The target is a putative toxin-antitoxin system antitoxin component of the TIGR02293 family, from Pseudomonadaceae.

Target sequence: MASAVIKRFTPSRRTDDSLWDEIGLPSRGEALYRVVRDGLRYSTFCQIAELAGTDSKLLAEILDISPTTAHRRAKAGRFSPHESDRIIRFAQALAAAVKLFEGDRVQARSWMQAPVKGLGNKPPVDMLATSVEAEAVLDLIGRLEHGIVA

Starting antibody Fv, numbered sequentially along each chain: VH: QVQLQESGPGLVKPSETLSLTCTVSGYSINPRYFWGWIRQPPGKGLEWIGSINARGSTEYNPSLKTRVTISVDTSKNQFSLKLSSVTAADTAVYYCARVDLEVDENSPFPSISLDIWGQGTMVTVSS VL: QSALTQPPSASGSPGQSVTISCTGTSSDVGRYDSFSWYQQHPGKAPKLMIYEVSKRPSGVPDRFSGSKSGNTASLTVSGLQAEDEADYYCSSLARNSLFVFGGGTKLTVL

Predicted complex (target, then binder):
């Protein structure tokens, strides 16, 4: 009966880097730190927005990057390290959500924007402005992955 | 009381674009909810078209995705559907609905429901 | 065809109970506990009757109940009344599509 398969979710033991490979970024470690310190390319930001089911204007708003700043970064071609850190935090949350939904990007994007009762009815996208909130989002995803196994 | 009302032309010629607007009253469009379009051909079942939220984030039925655009105008408290390159197969009653998509911190799966519906509007595709 | 399969019809006499099934036909549909049920009278918009498998919105009588076993959700209408005669649609999350409907069941009250 298919119910035994449905009741058991075995998380990947290896890092699934397909989303990171698609946008041309390392998924973790010193290579990622260097990307952040050098400043994320504006073109990569646009790719991240596309993967999130949105556009660069809306993603900038989500990340509290003003329209004036976003316009300057589009012209300069790169974000500051501080802005790049916020963008990568978003990508990390999106990648974790995609993994939670076993590669289903539609459900991951929708989950990122749905109110979560345990987070004060805030959607995960609104909890990525600070590292404390972002940790809460990633911790929730991790807990849900283990709950799926149960 | 929250009400949704569809409006738009009831007759559309083949190959043209079907365009409908849903006006929301009694509730201001905000990120709490998604806003969806559903259709029902005469004598047939319900078919999901897609959704949008107040920030403009969209998700579409894959079978229609290449022809569908949903947009939102929060200043008018409206959201809209455009379906391009229509044929007779697109003849249907079109409904708008409020989409309640919620995540419980203890559940691995989101809850989704269409808790408020418009009355529906018939759109006929004919020469 | 819909990825959620419902019987095309069901019937019962006033006062009896009727159960309508809704089965996911692939691992991409019905794997989540996201089933909901809608009632539609002729010429009217659908109305939400059950969400999250078994929860009732305010104003829906408790003679409407929902349950799930595996990939099959069930809507039970107890104490059938004439006004329960309608079409009933289940729905669920679906892979790569936020939402999918079943084909519908026409409930006749005899």
């Amino acid at each position: 009966m298919a119910s035994a398969v449905i009741k058991r979710f075995t998380p990947s033991r290896r890092t699934d880097d397909s989303l990171w490979d698609e946008i041309g970024l390392p998924s973790r470690g010193e290579a990622l730190y260097r990307v952040v310190r050098d400043g994320l390319r504006y073109s990569t930001f646009c790719q991240i927005a596309e993967l999130a089911g949105t556009d660069s204007k809306l993603l900038a708003e989500i990340l509290d990057i003003s329209p004036t700043t976003a316009h300057r970064r589009a012209k300069a071609g790169r974000f500051s390290p501080h802005e790049s850190d916020r963008i990568i935090r978003f990508a990390q949350a999106l990648a974790a959500a995609v993994k939670l939904f076993e590669g289903d990007r539609v459900q991951a994007r929708s989950w990122m924007q749905a109110p979560v009762k345990g987070l004060g009815n805030k959607p995960p996208v609104d909890m990525l402005a600070t590292s404390v909130e972002a940790e809460a989002v990633l911790d929730l995803i991790g807990r849900l992955e283990h709950g799926i196994v149960a | 009381q929250v009400q949704l009302q569809e409006s738009g032309p009831g007759l559309v010629k083949p190959s043209e674009t079907l365009s409908l607007t849903c006006t929301v009253s009694g509730y201001s469009i905000n990120p709490r909810y998604f806003w969806g379009w559903i259709r029902q051909p005469p004598g047939k079942g319900l078919e999901w078209i897609g959704s949008i939220n107040a920030r403009g984030s969209t998700e579409y039925n894959p079978s229609l995705k290449t022809r569908v655009t949903i947009s939102v105008d929060t200043s008018k408290n409206q959201f809209s559907l455009k379906l391009s390159s229509v044929t007779a197969a697109d003849t249907a009653v079109y409904y708008c609905a409020r989409v309640d998509l919620e995540v419980d911190e203890n559940s691995p799966f989101p809850s989704i429901s269409l808790d408020i519906w418009g009355q529906g509007t018939m759109v006929t595709v004919s020469s | 065809q819909s990825a959620l399969t419902q019987p095309p019809s069901a019937s019962g006499s006033p006062g009896q109970s009727v159960t309508i099934s809704c089965t996911g036909t692939s691992s991409d549909v019905g794997r989540y506990d996201s089933f909901s049920w809608y009632q539609q009278h002729p010429g009217k918009a659908p109305k939400l009757m059950i969400y999250e498998v078994s929860k009732r919105p305010s104003g829906v009588p408790d003679r409407f109940s929902g349950s799930k076993s595996g990939n099959t959700a069930s809507l039970t209408v107890s104490g059938l009344q004439a006004e329960d005669e309608a079409d009933y649609y289940c729905s669920s999350l679906a892979r790569n599509s936020l939402f999918v409907f079943g084909g519908g069941t026409k409930l006749t009250v005899l």

None of these binders has been made or assayed, so all structures and effects on binding are predictions.

The first variant combines light-chain A94N and N96R in CDR-L3, where the backbones of Ala94 and Asn96 hydrogen-bond to target Gln107 and Asp104, respectively. It is a far poorer predicted binder than the starting design, which remains the working design. Asn94 makes no stable contact, Arg96 only grazes target Val106, and light-chain Arg95 loses its hydrogen bond to the target Glu102 backbone. One or both larger side chains probably displace the loop's backbone.

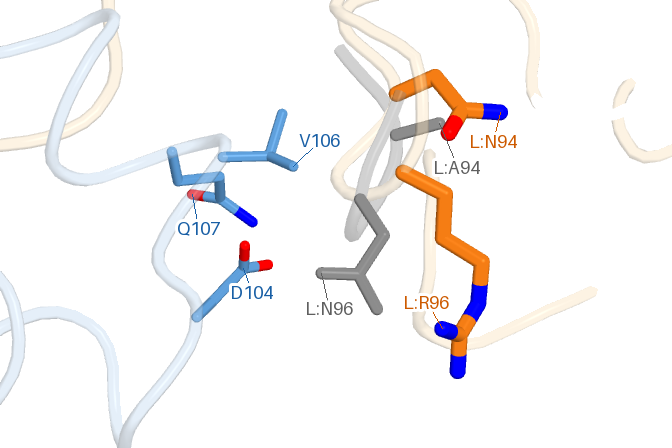
Light-chain A94N and N96R near target Asp104, Val106 and Gln107, with old side chains gray, new ones orange and target residues blue. Here and below, any dashes link polar atoms that lie close in one sampled model; a bond that most other predictions lack is treated as absent in the text.

Heavy-chain N106W replaces a CDR-H3 asparagine that lightly touches target Arg143 and Leu144. This variant comes out ahead in the prediction and becomes the working design. Trp106 only brushes Leu144, so although a large ring may suit this partly nonpolar surface, the contacts do not explain the gain.

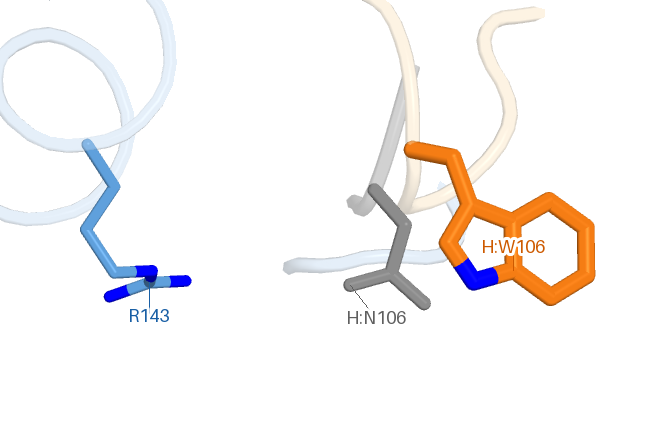
Heavy-chain N106W beside target Arg143.

In CDR-H2, heavy-chain R55L removes an arginine that forms a salt bridge with target Asp126. Predicted binding is much weaker, and the edit is dropped. Leu55 rests against target Ile62 and heavy-chain Phe109 reaches target Lys7, while heavy-chain Val103 loses target Val116. The likely cost is that Asp126 is left beside a side chain unable to hydrogen-bond to it.

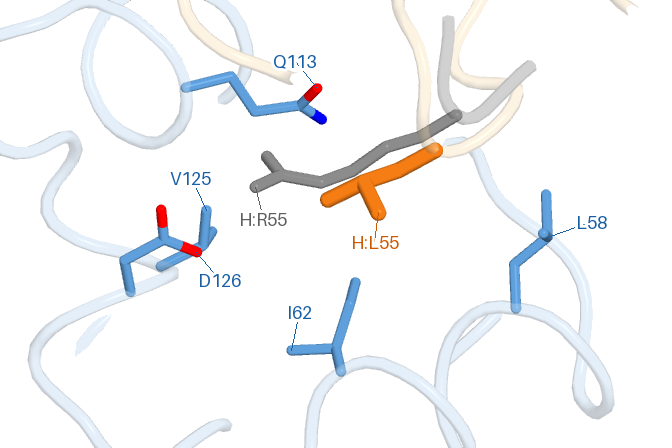
Heavy-chain R55L with target Leu58, Ile62 and Asp126.

Light-chain L98N alters a CDR-L3 leucine in marginal contact with target Val106, Gln107 and Ser110. The variant is expected to be a weaker binder and is set aside. Asn98 has no lasting contact. Despite small gains elsewhere, salt bridges disappear between heavy-chain Glu59 and target Arg109 and between light-chain Arg31 and target Glu102. The leucine may help seat both chains against this target helix.

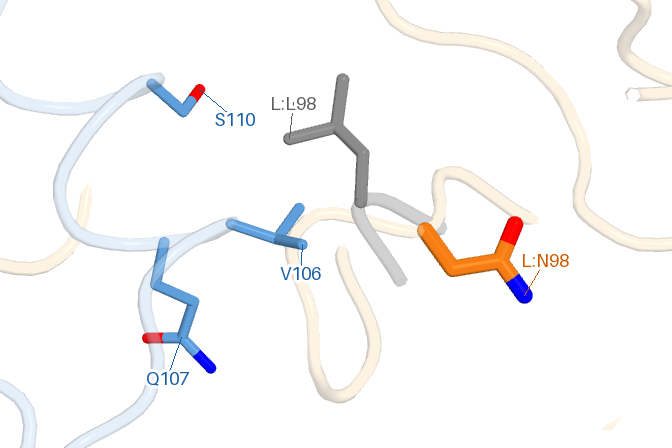
Light-chain L98N near target Val106, Gln107 and Ser110.

Heavy-chain F109D exchanges a CDR-H3 phenylalanine that lies against target Phe9. The result falls behind in the prediction, so Phe109 stays. Asp109 finds no steady partner, and heavy-chain Arg32 parts from target Pro115. A short, charged side chain is probably a poor substitute for contact between aromatic rings.

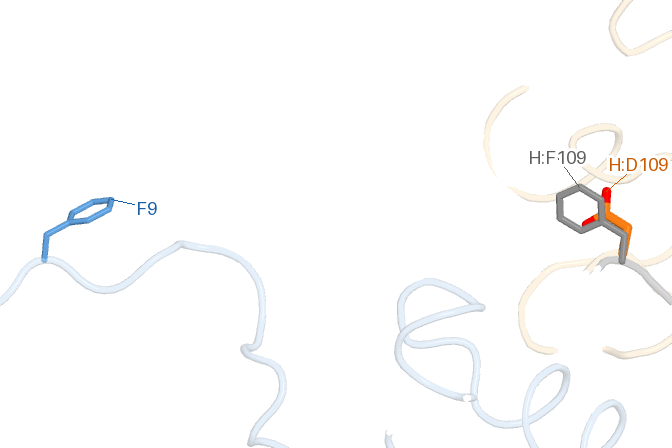
Heavy-chain F109D beside target Phe9.

The next variant pairs heavy-chain S57A in CDR-H2 with P110I in CDR-H3. Ser57 hydrogen-bonds to the target Gly53 backbone, and Pro110 skims target Gln107. Predicted binding is stronger, and both edits enter the working design. Ala57 sits against target Gln113, and Ile110 against target Phe101 and Gln107. Heavy-chain Thr58 now bonds to Gly53, backbone to backbone, and light-chain Leu98 meets target Val106, although contacts with target Ala114 and Pro115 are lost. Better nonpolar packing is a plausible reason, but neither edit can be credited alone.

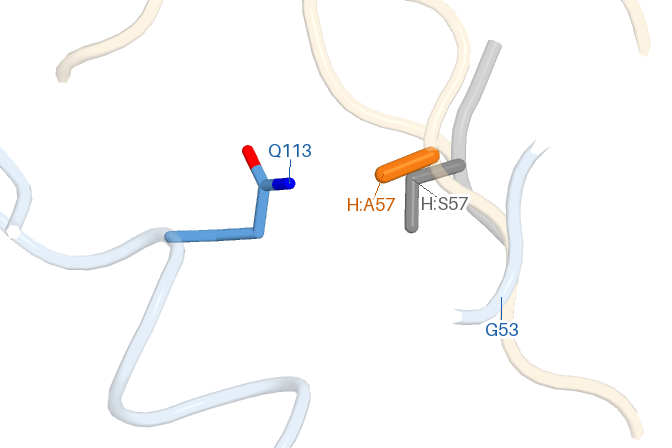
Heavy-chain S57A with target Gly53 and Gln113.

Heavy-chain R32D reverses the charge of a CDR-H1 residue that now only grazes target Pro115. Predicted binding is essentially unchanged, and the working design keeps Arg32. Asp32 touches Pro115 just as lightly, suggesting that charge matters little at this edge of the interface.

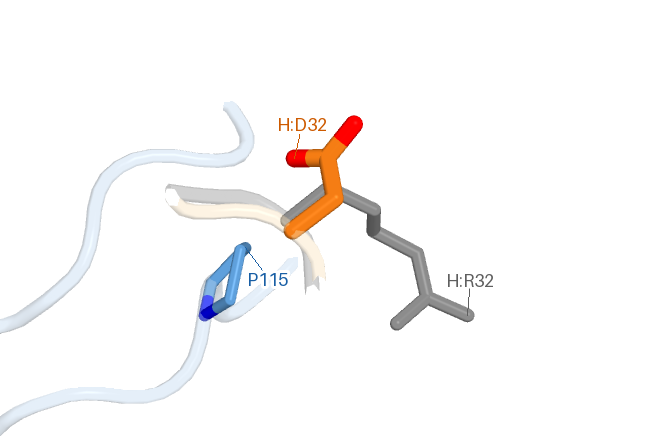
Heavy-chain R32D next to target Pro115.

Light-chain R31I changes a CDR-L1 arginine that has no stable target contact in the current model, though it paired with target Glu102 in the starting design. This variant is a poorer predicted binder and is not kept. Ile31 brushes target Arg8, and light-chain Leu98 loses target Val106, while the heavy chain regains target Ala114 and Pro115. Removing a positive charge near Glu102 may be the cost, even if that pairing is intermittent.

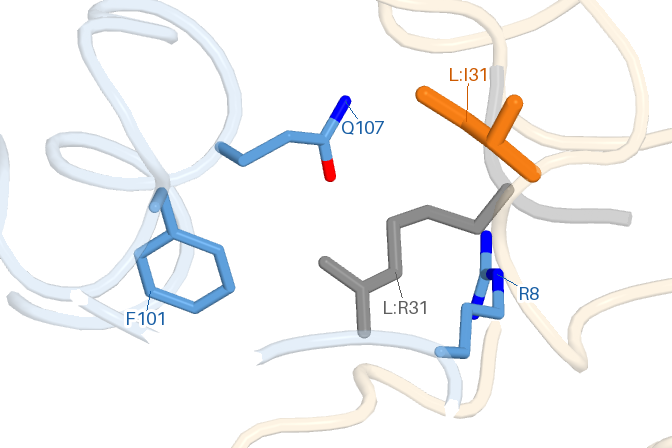
Light-chain R31I with target Arg8, Phe101 and Gln107.

Heavy-chain G56D and W106V are made together. Gly56, in CDR-H2, lightly touches target Gly53 and Leu58, and Trp106 by now lies against target Ala150. The pair comes out behind in the prediction and is discarded. Asp56 contacts Leu58 but sits close to target Asp55, while Val106 of the heavy chain meets target Val149. Repulsion between the aspartates, loss of the large ring, or both could be responsible.

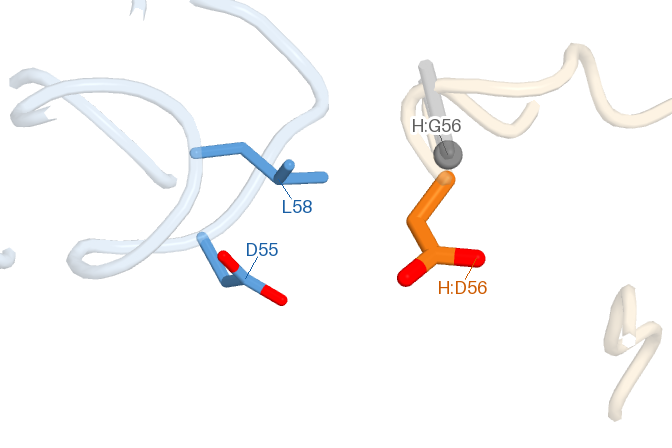
Heavy-chain G56D near target Asp55 and Leu58.

Within CDR-H3, heavy-chain E105D is combined with P108F. Glu105 lies along target Lys117 and hydrogen-bonds to the backbones of Lys117 and Gly118, while Pro108 rests on target Leu100 and Phe101. The variant is expected to be a much weaker binder, and neither edit is retained. Asp105 holds only the Gly118 bond, whereas Phe108 keeps the proline's partners and adds target Leu144. The shorter acid may lack reach, or the loop may need the rigidity of proline; the added packing evidently does not compensate.

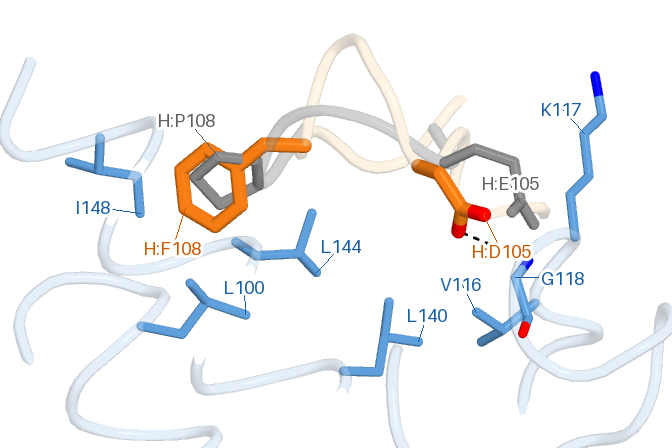
Heavy-chain E105D and P108F with target Leu100, Lys117, Gly118 and Leu144.

Heavy-chain T58Y and E59V alter adjacent CDR-H2 residues. Thr58 makes the backbone hydrogen bond to target Gly53, and Glu59 contacts target Val106 and forms a salt bridge with target Arg109. Predicted binding is weaker, leaving the working design as it was. Tyr58 preserves the backbone bond and also leans on Gly53, while Val59 retains only the Val106 contact. The missing salt bridge is the likeliest cause, though the edits are not separated.

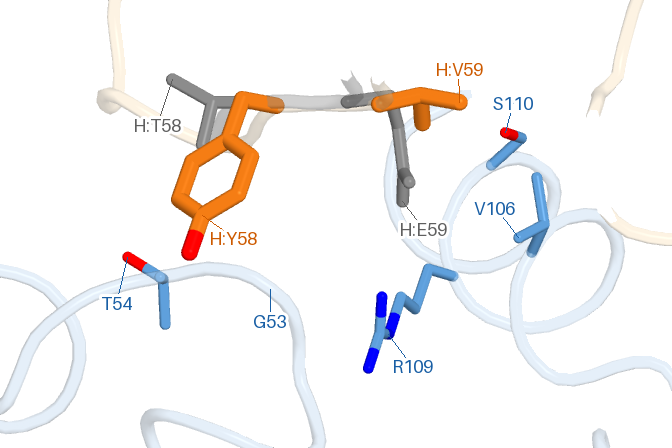
Heavy-chain T58Y and E59V with target Gly53, Val106 and Arg109.

Light-chain L93F enlarges a CDR-L3 residue at the fringe of target Gln107. It comes out far behind in the prediction and is rejected. Phe93 presses against Gln107, and CDR-H3 rearranges its contacts. It gains backbone bonds to target Pro115 and Lys117, but heavy-chain Glu105, Pro108 and Ile110 lose their packing with target Lys117, Leu100 and Phe101, respectively. The ring probably crowds CDR-H3 away from the hydrophobic patch.

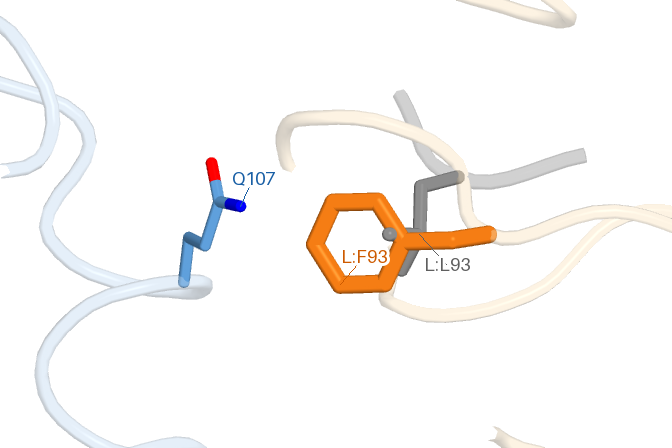
Light-chain L93F beside target Gln107.

Heavy-chain N53S shortens a CDR-H2 residue that hydrogen-bonds to target Gln113. This variant is a better predicted binder and takes over as the working design. Ser53 keeps the hydrogen bond and also fits closely against Gln113. Heavy-chain Phe34 gains target Ser110 and Ala114, and heavy-chain Pro31 gains target Pro123. The smaller polar side chain appears to let CDR-H1 settle nearer the target.

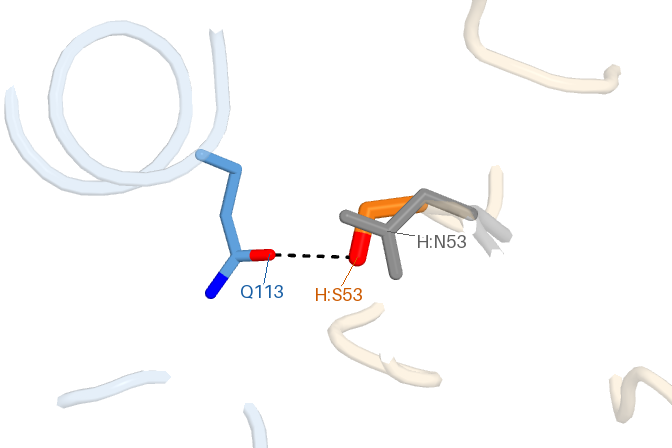
Heavy-chain N53S beside target Gln113.

Heavy-chain P31A replaces the CDR-H1 proline that now rests on target Pro123. The prediction is about level, so Pro31 stays. Ala31 makes no steady contact, and heavy-chain Arg55 loses its packing with target Ile62. Both lost contacts seem to contribute little.

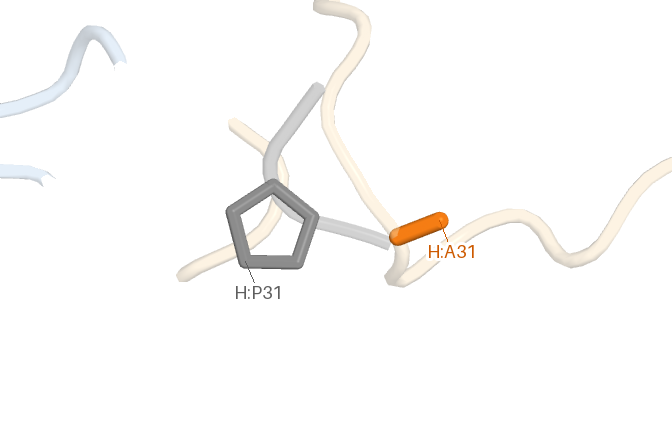
Heavy-chain P31A, with the previous binder laid onto the new pose and no target residue close enough to be drawn.

Another variant joins heavy-chain F34Y in CDR-H1 with I110D in CDR-H3. Phe34 lies against target Ser110, Gln113 and Ala114, and Ile110 against target Phe101 and Gln107. Predicted binding is far weaker, and both edits are dropped. Tyr34 keeps its neighbors and adds a hydrogen bond to the Ser110 backbone, but Asp110 has no stable contact. The binder shifts on the target, separating heavy-chain Ser53 from Gln113 and heavy-chain Pro31 from target Pro123. A charge facing Phe101 is a likely cause, although the added hydroxyl could also force the shift.

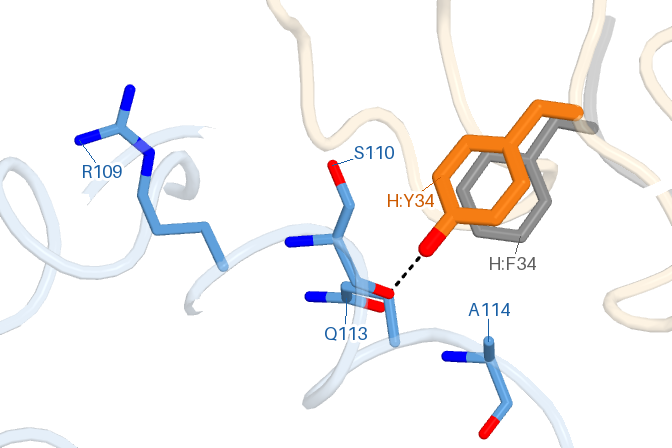
Heavy-chain F34Y with target Ser110, Gln113 and Ala114.

Heavy-chain P31I puts a branched side chain in place of the proline touching target Pro123. The variant neither gains nor loses appreciably in the prediction and is not adopted. Like alanine, Ile31 has no lasting contact, and heavy-chain Arg55 again leaves target Ile62, consistent with a tolerant position.

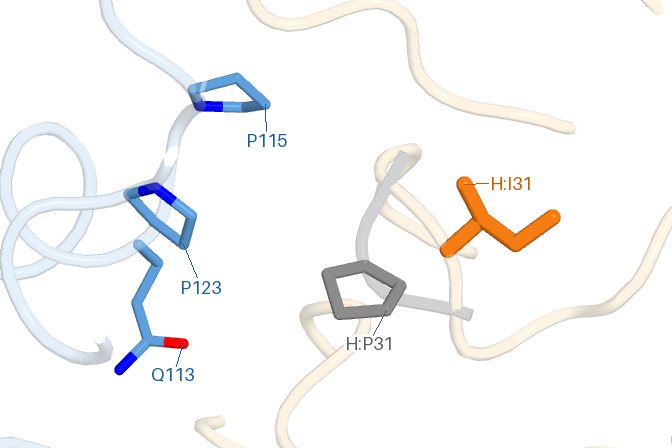
Heavy-chain P31I near target Gln113, Pro115 and Pro123.

Heavy-chain P31Y is paired with R55H. Pro31 contacts target Pro123, while Arg55 lies against target Ile62 and forms the salt bridge with target Asp126. Predicted binding is about the same, and the working design stands. Tyr31 covers target Pro115 and Pro123, and His55 hydrogen-bonds to Asp126. Set against the leucine result, this suggests that Asp126 needs a polar partner but perhaps not a full charge, although Tyr31 could be offsetting a loss.

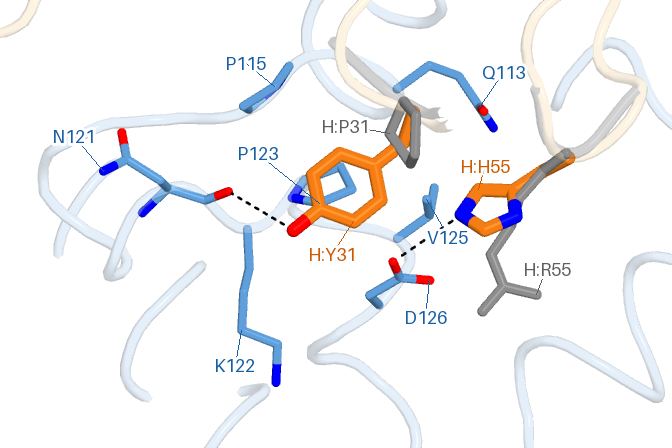
Heavy-chain P31Y and R55H with target Pro115, Pro123 and Asp126.

The best design carries heavy-chain N53S, S57A, N106W and P110I with the original light chain. It is a far better predicted binder than the starting design, and its interface is modelled with confidence.

Final sequence: VH: QVQLQESGPGLVKPSETLSLTCTVSGYSINPRYFWGWIRQPPGKGLEWIGSISARGATEYNPSLKTRVTISVDTSKNQFSLKLSSVTAADTAVYYCARVDLEVDEWSPFISISLDIWGQGTMVTVSS VL: QSALTQPPSASGSPGQSVTISCTGTSSDVGRYDSFSWYQQHPGKAPKLMIYEVSKRPSGVPDRFSGSKSGNTASLTVSGLQAEDEADYYCSSLARNSLFVFGGGTKLTVL

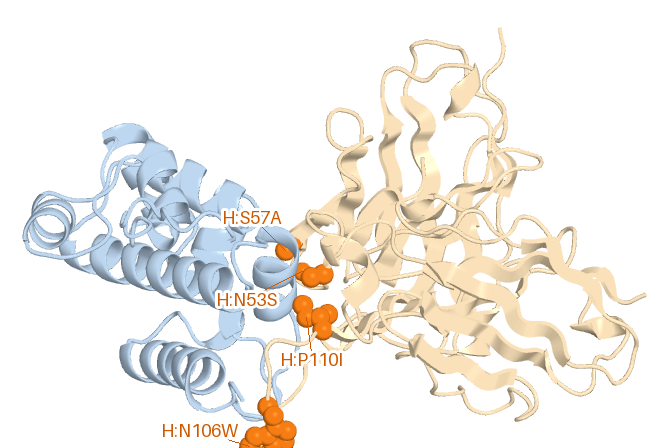
The final complex, with the target pale blue, the binder pale orange and the side chains that differ from the start shown as orange spheres.

For this target, the predictions favor a close fit along the helix running from Val106 to Gln113. Target Gln113 is best served by a small hydrogen-bonding residue at heavy-chain 53, flanked in the best design by heavy-chain Phe34 and Ala57. The target's Leu100 and Phe101 patch takes nonpolar side chains, heavy-chain Pro108 and Ile110, while heavy-chain Val103 covers target Trp111 and Val116, and light-chain Leu98 covers target Val106. Aromatic residues are favored at heavy-chain 106 and 109, though neither holds a firm contact in the final model.

Around this core, the predictions favor complementary polar partners: arginine, or possibly histidine, at heavy-chain 55 for target Asp126, glutamate at heavy-chain 59 for target Arg109, and arginine at light-chain 31 for target Glu102. The best design also keeps heavy-chain Glu105 along target Lys117 and the hydrogen bonds from heavy-chain Thr58 and light-chain Arg95 to the target backbone. Heavy-chain 31 and 32 tolerate the changes tried.

The predictions disfavor added bulk in CDR-L3, a polar residue at light-chain 98, a nonpolar one facing target Asp126, and aspartate at heavy-chain 109. On the weaker evidence of paired edits, they also disfavor aspartate at heavy-chain 56 or 110 and changing heavy-chain Glu105 and Pro108 together. Extra contact at an edited position does not by itself improve predicted binding, particularly when it unsettles the contacts around it.